# Side-chain swaps at a nanobody interface with a fimbrial subunit

The nanobody covered a patch of strands and adjoining loops on a fimbrial subunit from Pseudomonadota, where hydrophobic side chains lay among threonines and charged residues. All structures and effects on binding described here came from computation, not experiment.

Target sequence: MPQTANRKPQTANRKPQTANRKPQLGAVLGVLALLGPPAHAADGLITITGEITDTTCKIEGKEPPHNLLVTLPKISTSALKTAGQTAGSTLFTIKLTDCPASLSGKVSAYFEHGSTTDFDTDNLIAYTPSADVTAAAATLPASPGTVAQNVQIQIANTDGTQVKLGHPFAEQNSATFTLVNTSSSDTHKTATLRYLARYVKTGDSAISAGKVVSYVQYSIAYP

Starting nanobody: QVQLVESGGGLVQPGGSLRLSCAASGFTFSRSLMTWVRQAPGKGPEWIADIIPDGTTFRDDSTKGRFTISRDNAKNTLYLQMTSLKPEDTALYYCTAAVGLPDEPGTIEDYRGPGTQVTVSS

Predicted complex (target, then binder):
């Protein structure tokens, strides 16, 4: 059962007036209970469920958050001539450590879509930064730079299949990894999540030379 | 029945060379990330290099000029070419595979072989 100590599970309880009804006022000589109109039915009810847990892992031996810098190789514009081509594949890992022994099953990274997501291509928008980026960012920049044309940054699984960043978690195609004991004598769990980052050509026009950056927030999806 | 079997280790003098092999079976080798790891006595495991299906490699800088990972997808075999060997390279060398499970699409499990011993000594 998820436990939410200081996360107040707040439900919005505002009932906006349902569309197109006005209180009907009857004659004021009668009993007031008969004067109100029937409540208008809504078009529907949306139910939203989830789970929040504190039975979680360290990342690289430290308590989250863990921010990563992934540096793609310098490549020639000639490596990216045709829309859909990829180049510069770079492995990065997210190592879960010190997971509680009671935790079992599969984990994955959920790459959270947002302002840096191109929802048509399922890639990260690439930006030309105003200054060199040499350290992992702690927060998603509000203004990451000028949009680079005809190139984006793609997250992929190690078999080369795309992680679809514009899709909900269940449809994102992010690889899952099985939690295992740290050793035969240590029943704390571990998993090493492995993904690729790479350039991808997105348009037909030539790519301008220059530095690029993008950003994606991630969360660990626990079983 | 994922199987990884390493070979090519042995005793070699400092400055020598060895080529390690990892024969793989029971999974789709050509779609798998493959890795070389070594473990010296009393030490934790030390990552050496990764190679993804298209042949792109990622290597630890400390051995970059001396060790080269490669793969032959037609033979389901992973290789480690080691040159200029030093006594500090003495370790058990093993390969790992990141294997997609056929019954659980999208799940990757790591497998390792028993390893091959490399001993660099006069």
């Amino acid at each position: 059962m998820p436990q939410t100590a200081n996360r107040k599970p707040q439900t919005a309880n505002r009932k906006p007036q349902t569309a197109n009804r006005k209180p009907q006022l009857g004659a004021v000589l009668g009993v007031l209970a008969l004067l109100g109109p029937p409540a208008h039915a809504a078009d529907g009810l949306i139910t939203i469920t989830g789970e929040i847990t504190d039975t979680t892992c360290k990342i690289e031996g430290k308590e989250p958050p863990h921010n990563l810098l992934v540096t793609l190789p310098k490549i020639s514009t000639s490596a990216l001539k045709t829309a859909g081509q990829t180049a510069g594949s770079t492995l990065f890992t997210i190592k879960l450590t010190d997971c509680p022994a009671s935790l079992s099953g599969k984990v994955s990274a959920y790459f959270e879509h947002g302002s840096t997501t191109d929802f048509d291509t399922d890639n990260l928008i690439a930006y030309t930064p105003s200054a060199d980026v040499t350290a992992a960012a702690a927060t998603l920049p509000a203004s990451p730079g000028t949009v680079a044309q005809n190139v984006q940054i793609q997250i992929a699984n190690t078999d080369g299949t795309q992680v679809k960043l514009g899709h909900p978690f269940a449809e994102q195609n992010s690889a899952t990894f099985t939690l295992v004991n740290t050793s035969s004598s240590d029943t704390h769990k571990t998993a090493t999540l492995r993904y690729l980052a790479r350039y991808v050509k997105t348009g037909d026009s030539a790519i301008s030379a220059g530095k690029v950056v993008s950003y994606v927030q991630y969360s660990i999806a626990y079983p | 029945q994922v199987q990884l079997v390493e070979s090519g280790g042995g005793l070699v003098q400092p400055g020598g060379s060895l080529r390690l092999s990892c024969a793989a079976s029971g999974f789709t080798f050509s779609r798998s990330l493959m890795t070389w790891v070594r473990q010296a006595p009393g030490k934790g495991p030390e990552w050496i290099a990764d190679i993804i299906p298209d042949g792109t490699t990622f290597r630890d800088d400390s051995t970059k000029g001396r060790f080269t990972i490669s793969r032959d997808n037609a033979k389901n075999t992973l290789y480690l070419q080691m040159t200029s060997l030093k006594p500090e390279d003495t370790a058990l060398y093993y390969c790992t595979a990141a294997v997609g499970l056929p019954d659980e699409p999208g799940t990757i499990e790591d497998y390792r072989g028993p390893g091959t011993q490399v001993t660099v000594s006069s």

Numbering ran sequentially along each chain, not by an antibody scheme. At the start, binder Leu33 in CDR1 and Asp50, Ile52 and Phe58 in CDR2 covered the area around target Leu91 and Leu196. CDR3 paired its backbone with target Thr176 and formed salt bridges to target Lys106 and Arg194.

## 1. I108N

The CDR3 swap I108N was expected to reduce affinity sharply. Binder Ile108 had rested against target Ala175 and Phe177, with a backbone hydrogen bond to Thr176. With asparagine, the nanobody could not be placed reliably, so a poor match between a polar amide and this hydrophobic spot was only an inference. The starting design remained the running best.

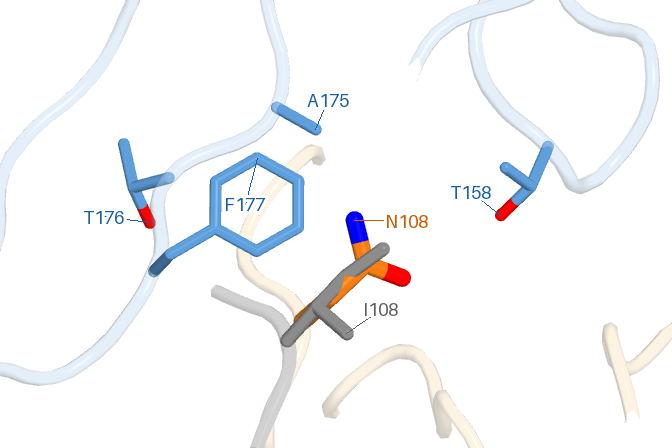
I108N near target Thr158, Ala175, Thr176 and Phe177, with the old side chain gray, the new one orange and target residues blue. Here and below, any dashes link polar atoms that lie close in one sampled model; the text follows the consensus of the predictions, so the two can differ.

## 2. G100L

G100L, also in CDR3, was expected to enhance affinity and became the running best. Glycine had made no lasting contact, whereas leucine lay against Asp159 in a target loop. The added surface may have helped, but the nanobody also shifted on the target, so the gain could not be assigned to that contact alone.

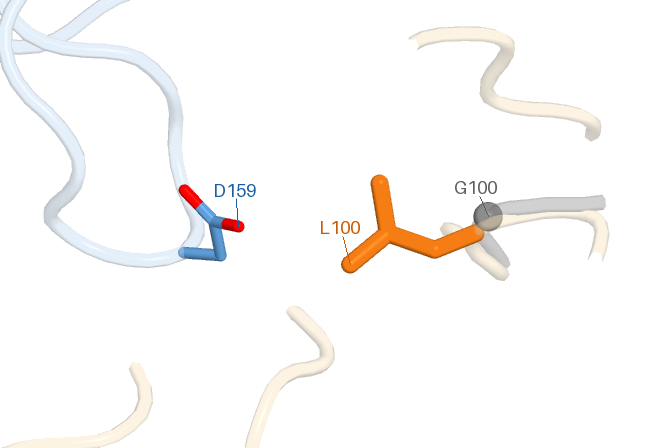
G100L beside target Asp159.

## 3. I108F

Predicted affinity was essentially unchanged by I108F, and the swap was not kept. Phenylalanine preserved the contacts with target Ala175, Thr176 and Phe177 and also reached Asp159. Meanwhile, binder Leu100 left target Asp159, and binder Glu109 lost a hydrogen bond to target Thr178. The gains and losses may have cancelled.

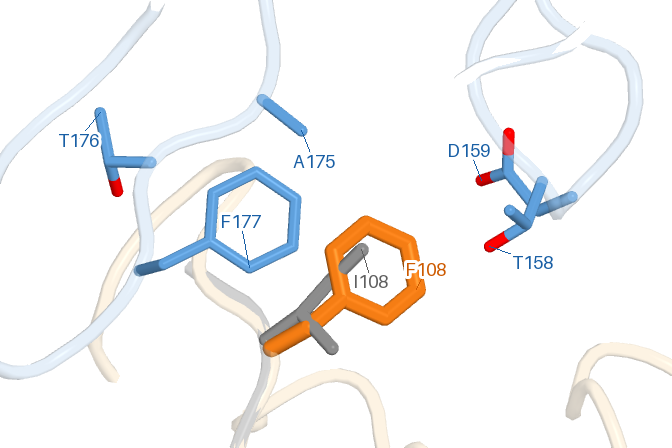
I108F among target Thr158, Asp159, Ala175, Thr176 and Phe177.

## 4. I108E

A large reduction in affinity was expected from I108E, which was discarded. Glutamate hydrogen-bonded to target Thr158 and still met Thr176 and Phe177, but the Ala175 contact disappeared and the nanobody moved. The new bond probably could not repay the cost of stripping water from a charged group in a hydrophobic setting.

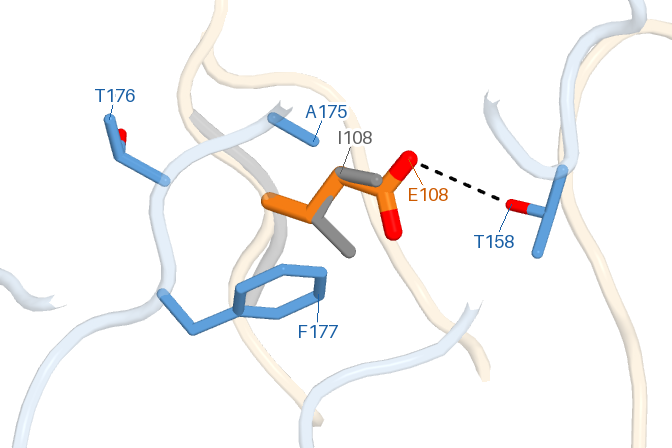
I108E with target Thr158, Ala175, Thr176 and Phe177.

## 5. P53A

In CDR2, P53A was expected to reduce affinity, so proline stayed. Its ring had leaned on target Asp159, while alanine only grazed Thr158 and Asp159. Proline also restricts the backbone, and the swap may have cost loop rigidity as well as contact.

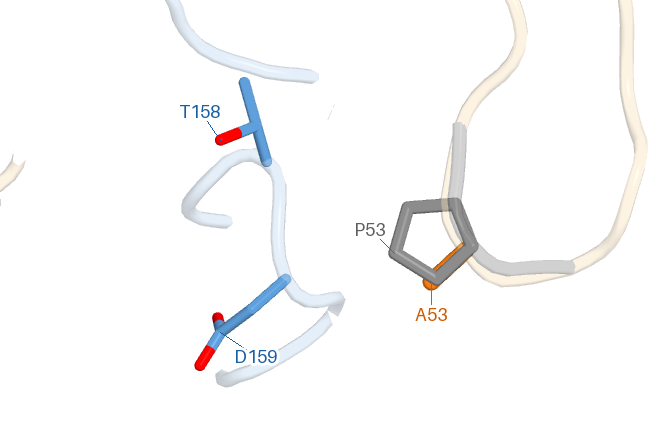
P53A near target Thr158 and Asp159.

## 6. G106L

The CDR3 swap G106L was expected to enhance affinity and joined G100L in the running best. Leucine kept the backbone pairing with target Thr176, and its backbone made a further hydrogen bond to that residue. The salt bridge to target Lys106 passed from binder Glu104 to Asp103. Because leucine is less flexible than glycine, it may have steadied this stretch of the loop.

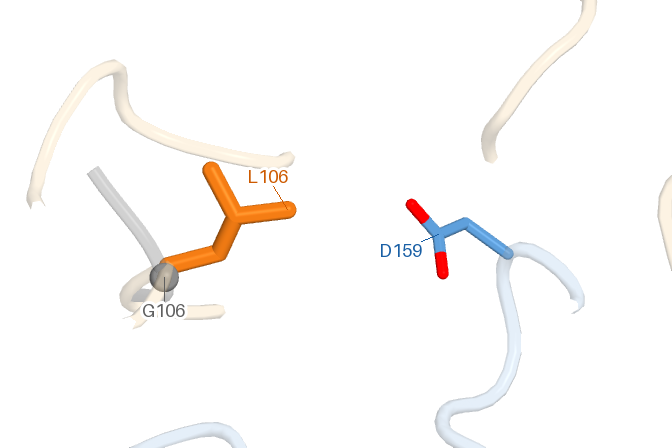
G106L near target Asp159.

## 7. F58E

F58E in CDR2 was expected to reduce affinity and was dropped. The aromatic ring had spanned target Ser89, Thr90 and Leu91. Glutamate lay against Thr90 alone, although it hydrogen-bonded to the Leu91 backbone. Broad nonpolar coverage apparently suited this surface better than the polar bond did.

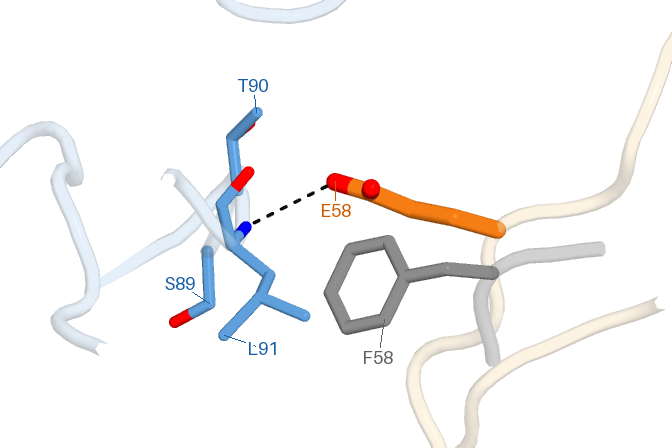
F58E against target Ser89, Thr90 and Leu91.

## 8. R31S

Reduced affinity was expected for the CDR1 swap R31S, leaving the running best unchanged. Arginine had lain against target Asp159 and formed a salt bridge with it. Short, neutral serine scarcely reached that residue, suggesting that length, positive charge or both mattered here.

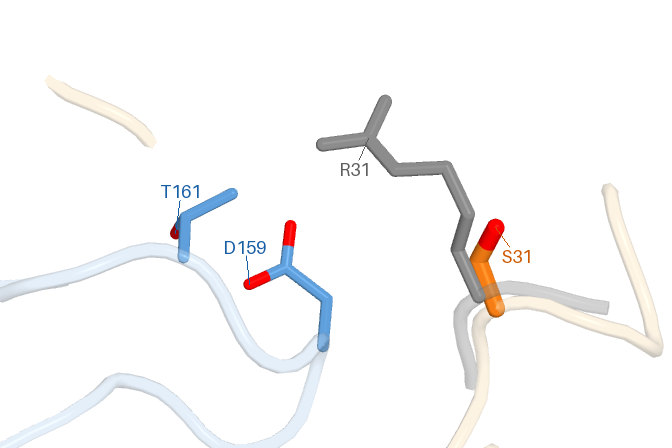
R31S near target Asp159 and Thr161.

## 9. I108Q

I108Q was expected to reduce affinity and was not retained. Like glutamate, glutamine bonded to target Thr158 and kept Thr176 and Phe177 but gave up Ala175. Elsewhere, binder Leu100 left target Asp159, binder Leu106 met target Asn173, and binder Glu104 replaced Asp103 opposite target Lys106. Even without a charge, a polar tip seemed a poor substitute for hydrophobic contact.

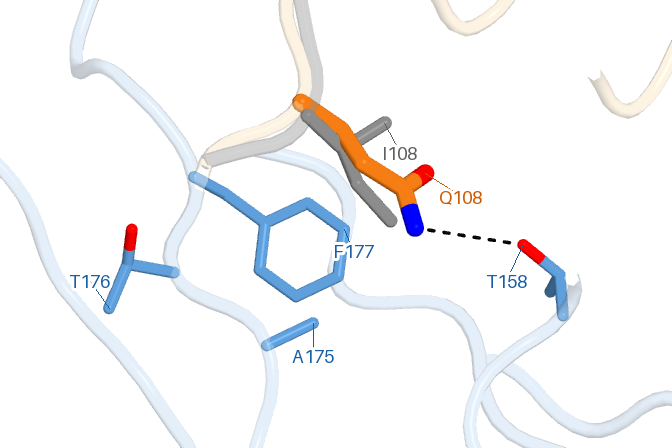
I108Q with target Thr158, Ala175, Thr176 and Phe177.

## 10. I52A

The design with I52A in CDR2 was expected to have reduced affinity and was set aside. Isoleucine had touched Leu196 on a target strand, whereas alanine made no persistent contact. A methyl group was probably too short to maintain this hydrophobic pairing.

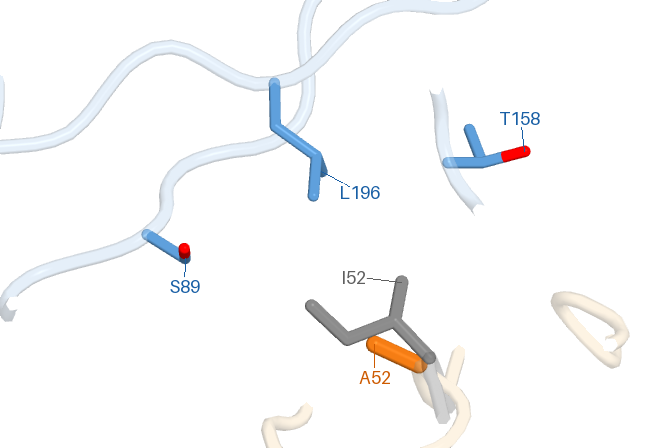
I52A near target Ser89, Thr158 and Leu196.

## 11. I108Y

Enhanced affinity was expected from I108Y, which entered the running best. Tyrosine retained target Ala175 and Phe177 and extended the backbone pairing from Thr176 to include Thr178. Binder Leu100 lost target Asp159, and binder Glu104 took over the salt bridge to target Lys106 from binder Asp103. The longer pairing offered a plausible explanation. Phenylalanine had been tried before G106L was present, so the difference between the two rings could not be credited to the hydroxyl alone.

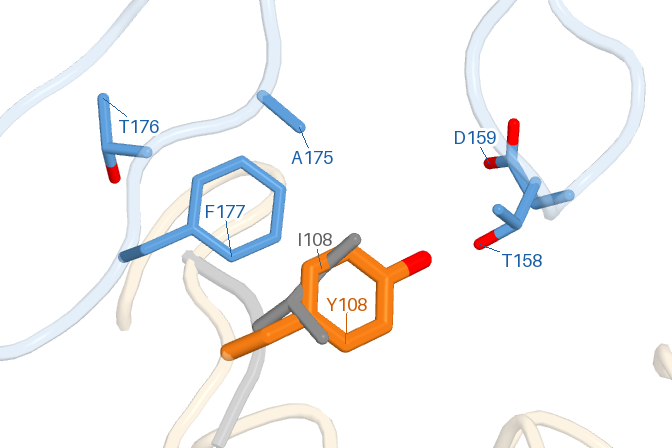
I108Y among target Thr158, Asp159, Ala175, Thr176 and Phe177.

## 12. L106F

L106F was expected to reduce affinity, and leucine was kept. In the running best, binder Leu106 now nestled against target Asn157 and Ala175. Phenylalanine maintained the backbone bond to target Thr176 but exchanged those neighbors for Asn173, perhaps because its flat, larger ring did not fit where leucine sat.

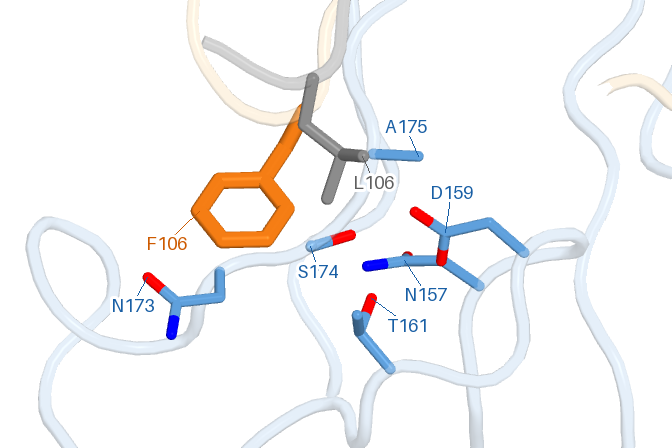
L106F near target Asn157, Asn173 and Ala175.

## 13. L33W

The CDR1 swap L33W was expected to reduce affinity greatly and was rejected. Tryptophan kept leucine's contacts with target Leu91, Thr158 and Arg194 and added Leu196. Binder Asp50 lost target Leu91, while binder Leu106 gained target Asn173. These changes did not explain so large a loss, although crowding by the bulky indole was possible.

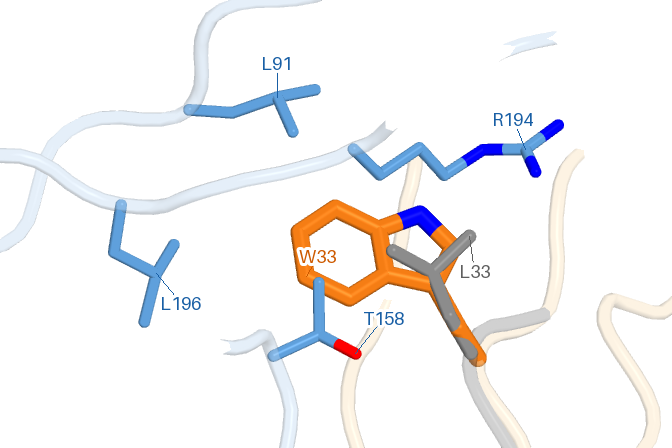
L33W among target Leu91, Thr158, Arg194 and Leu196.

## 14. Y108A

With Y108A, a steep reduction in affinity was expected, so tyrosine remained. Alanine still met target Thr176 and Phe177 but lost Ala175 and the backbone bond to Thr178. Binder Glu104 also lost its salt bridge, binder Thr107 its hydrogen bond to target Thr176, and binder Glu109 its contact with target Thr178. New contacts from binder Leu100 to target Asn157, Asp159 and Ala175 did not compensate. The large side chain appeared to help seat the surrounding loop.

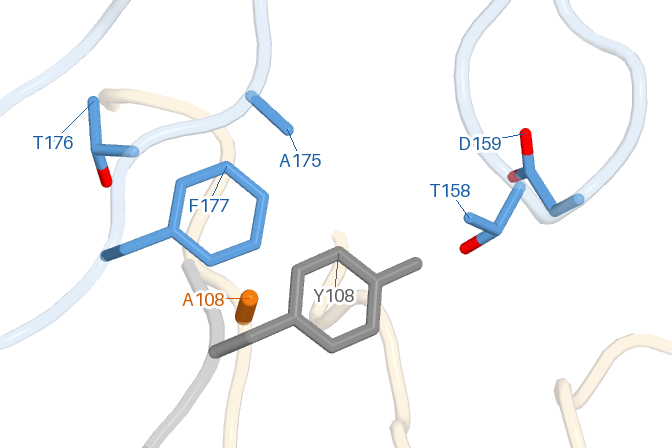
Y108A among target Thr158, Asp159, Ala175, Thr176 and Phe177.

## 15. L106M

L106M was expected to reduce affinity and was not carried forward. Methionine kept target Ala175 and added a hydrogen bond from its backbone to Thr176, but touched Asp159 in place of Asn157. Phenylalanine had also lost target Asn157, suggesting that leucine's compact, branched shape fitted this site better than either alternative.

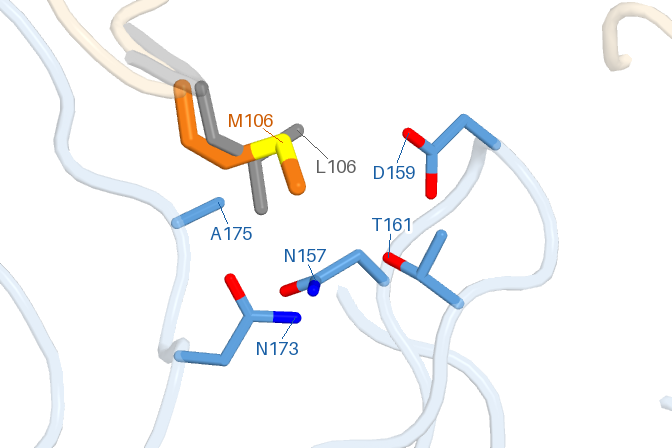
L106M near target Asn157, Asp159 and Ala175.

## The resulting design and the target's preferences

The best design overall carried G100L+G106L+I108Y, which together were expected to enhance affinity greatly over the start. Its interface was predicted with confidence.

Final nanobody: QVQLVESGGGLVQPGGSLRLSCAASGFTFSRSLMTWVRQAPGKGPEWIADIIPDGTTFRDDSTKGRFTISRDNAKNTLYLQMTSLKPEDTALYYCTAAVLLPDEPLTYEDYRGPGTQVTVSS

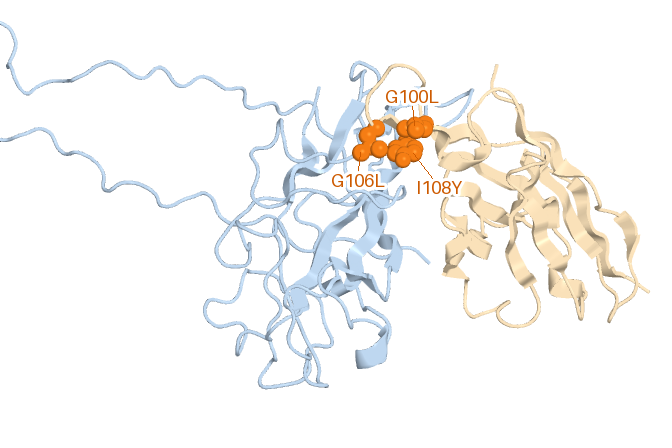
The final complex, with the target pale blue, the binder pale orange and the side chains that differ from the start as orange spheres.

The predictions favored a CDR3 whose backbone paired with target Thr176 and Thr178. Binder position 108 needed a sizable hydrophobic or aromatic side chain against target Ala175 and Phe177, with tyrosine preferred. Leucine was the best residue tried at binder position 106. It also improved on glycine at position 100, although its direct contact did not persist. Binder Glu104 and Asp110 supplied salt bridges to target Lys106 and Arg194, respectively, but were never swapped themselves.

Outside CDR3, the predictions favored binder Arg31 and Pro53 beside target Asp159, and the nonpolar binder residues Leu33, Ile52 and Phe58 over the patch around target Leu91 and Leu196. In the binder, they disfavored alanine, amides or glutamate at 108, phenylalanine or methionine at 106, tryptophan at 33, and shortened side chains at 31, 52 and 53. At both 58 and 108, they weighed against trading hydrophobic contact for a new side-chain hydrogen bond.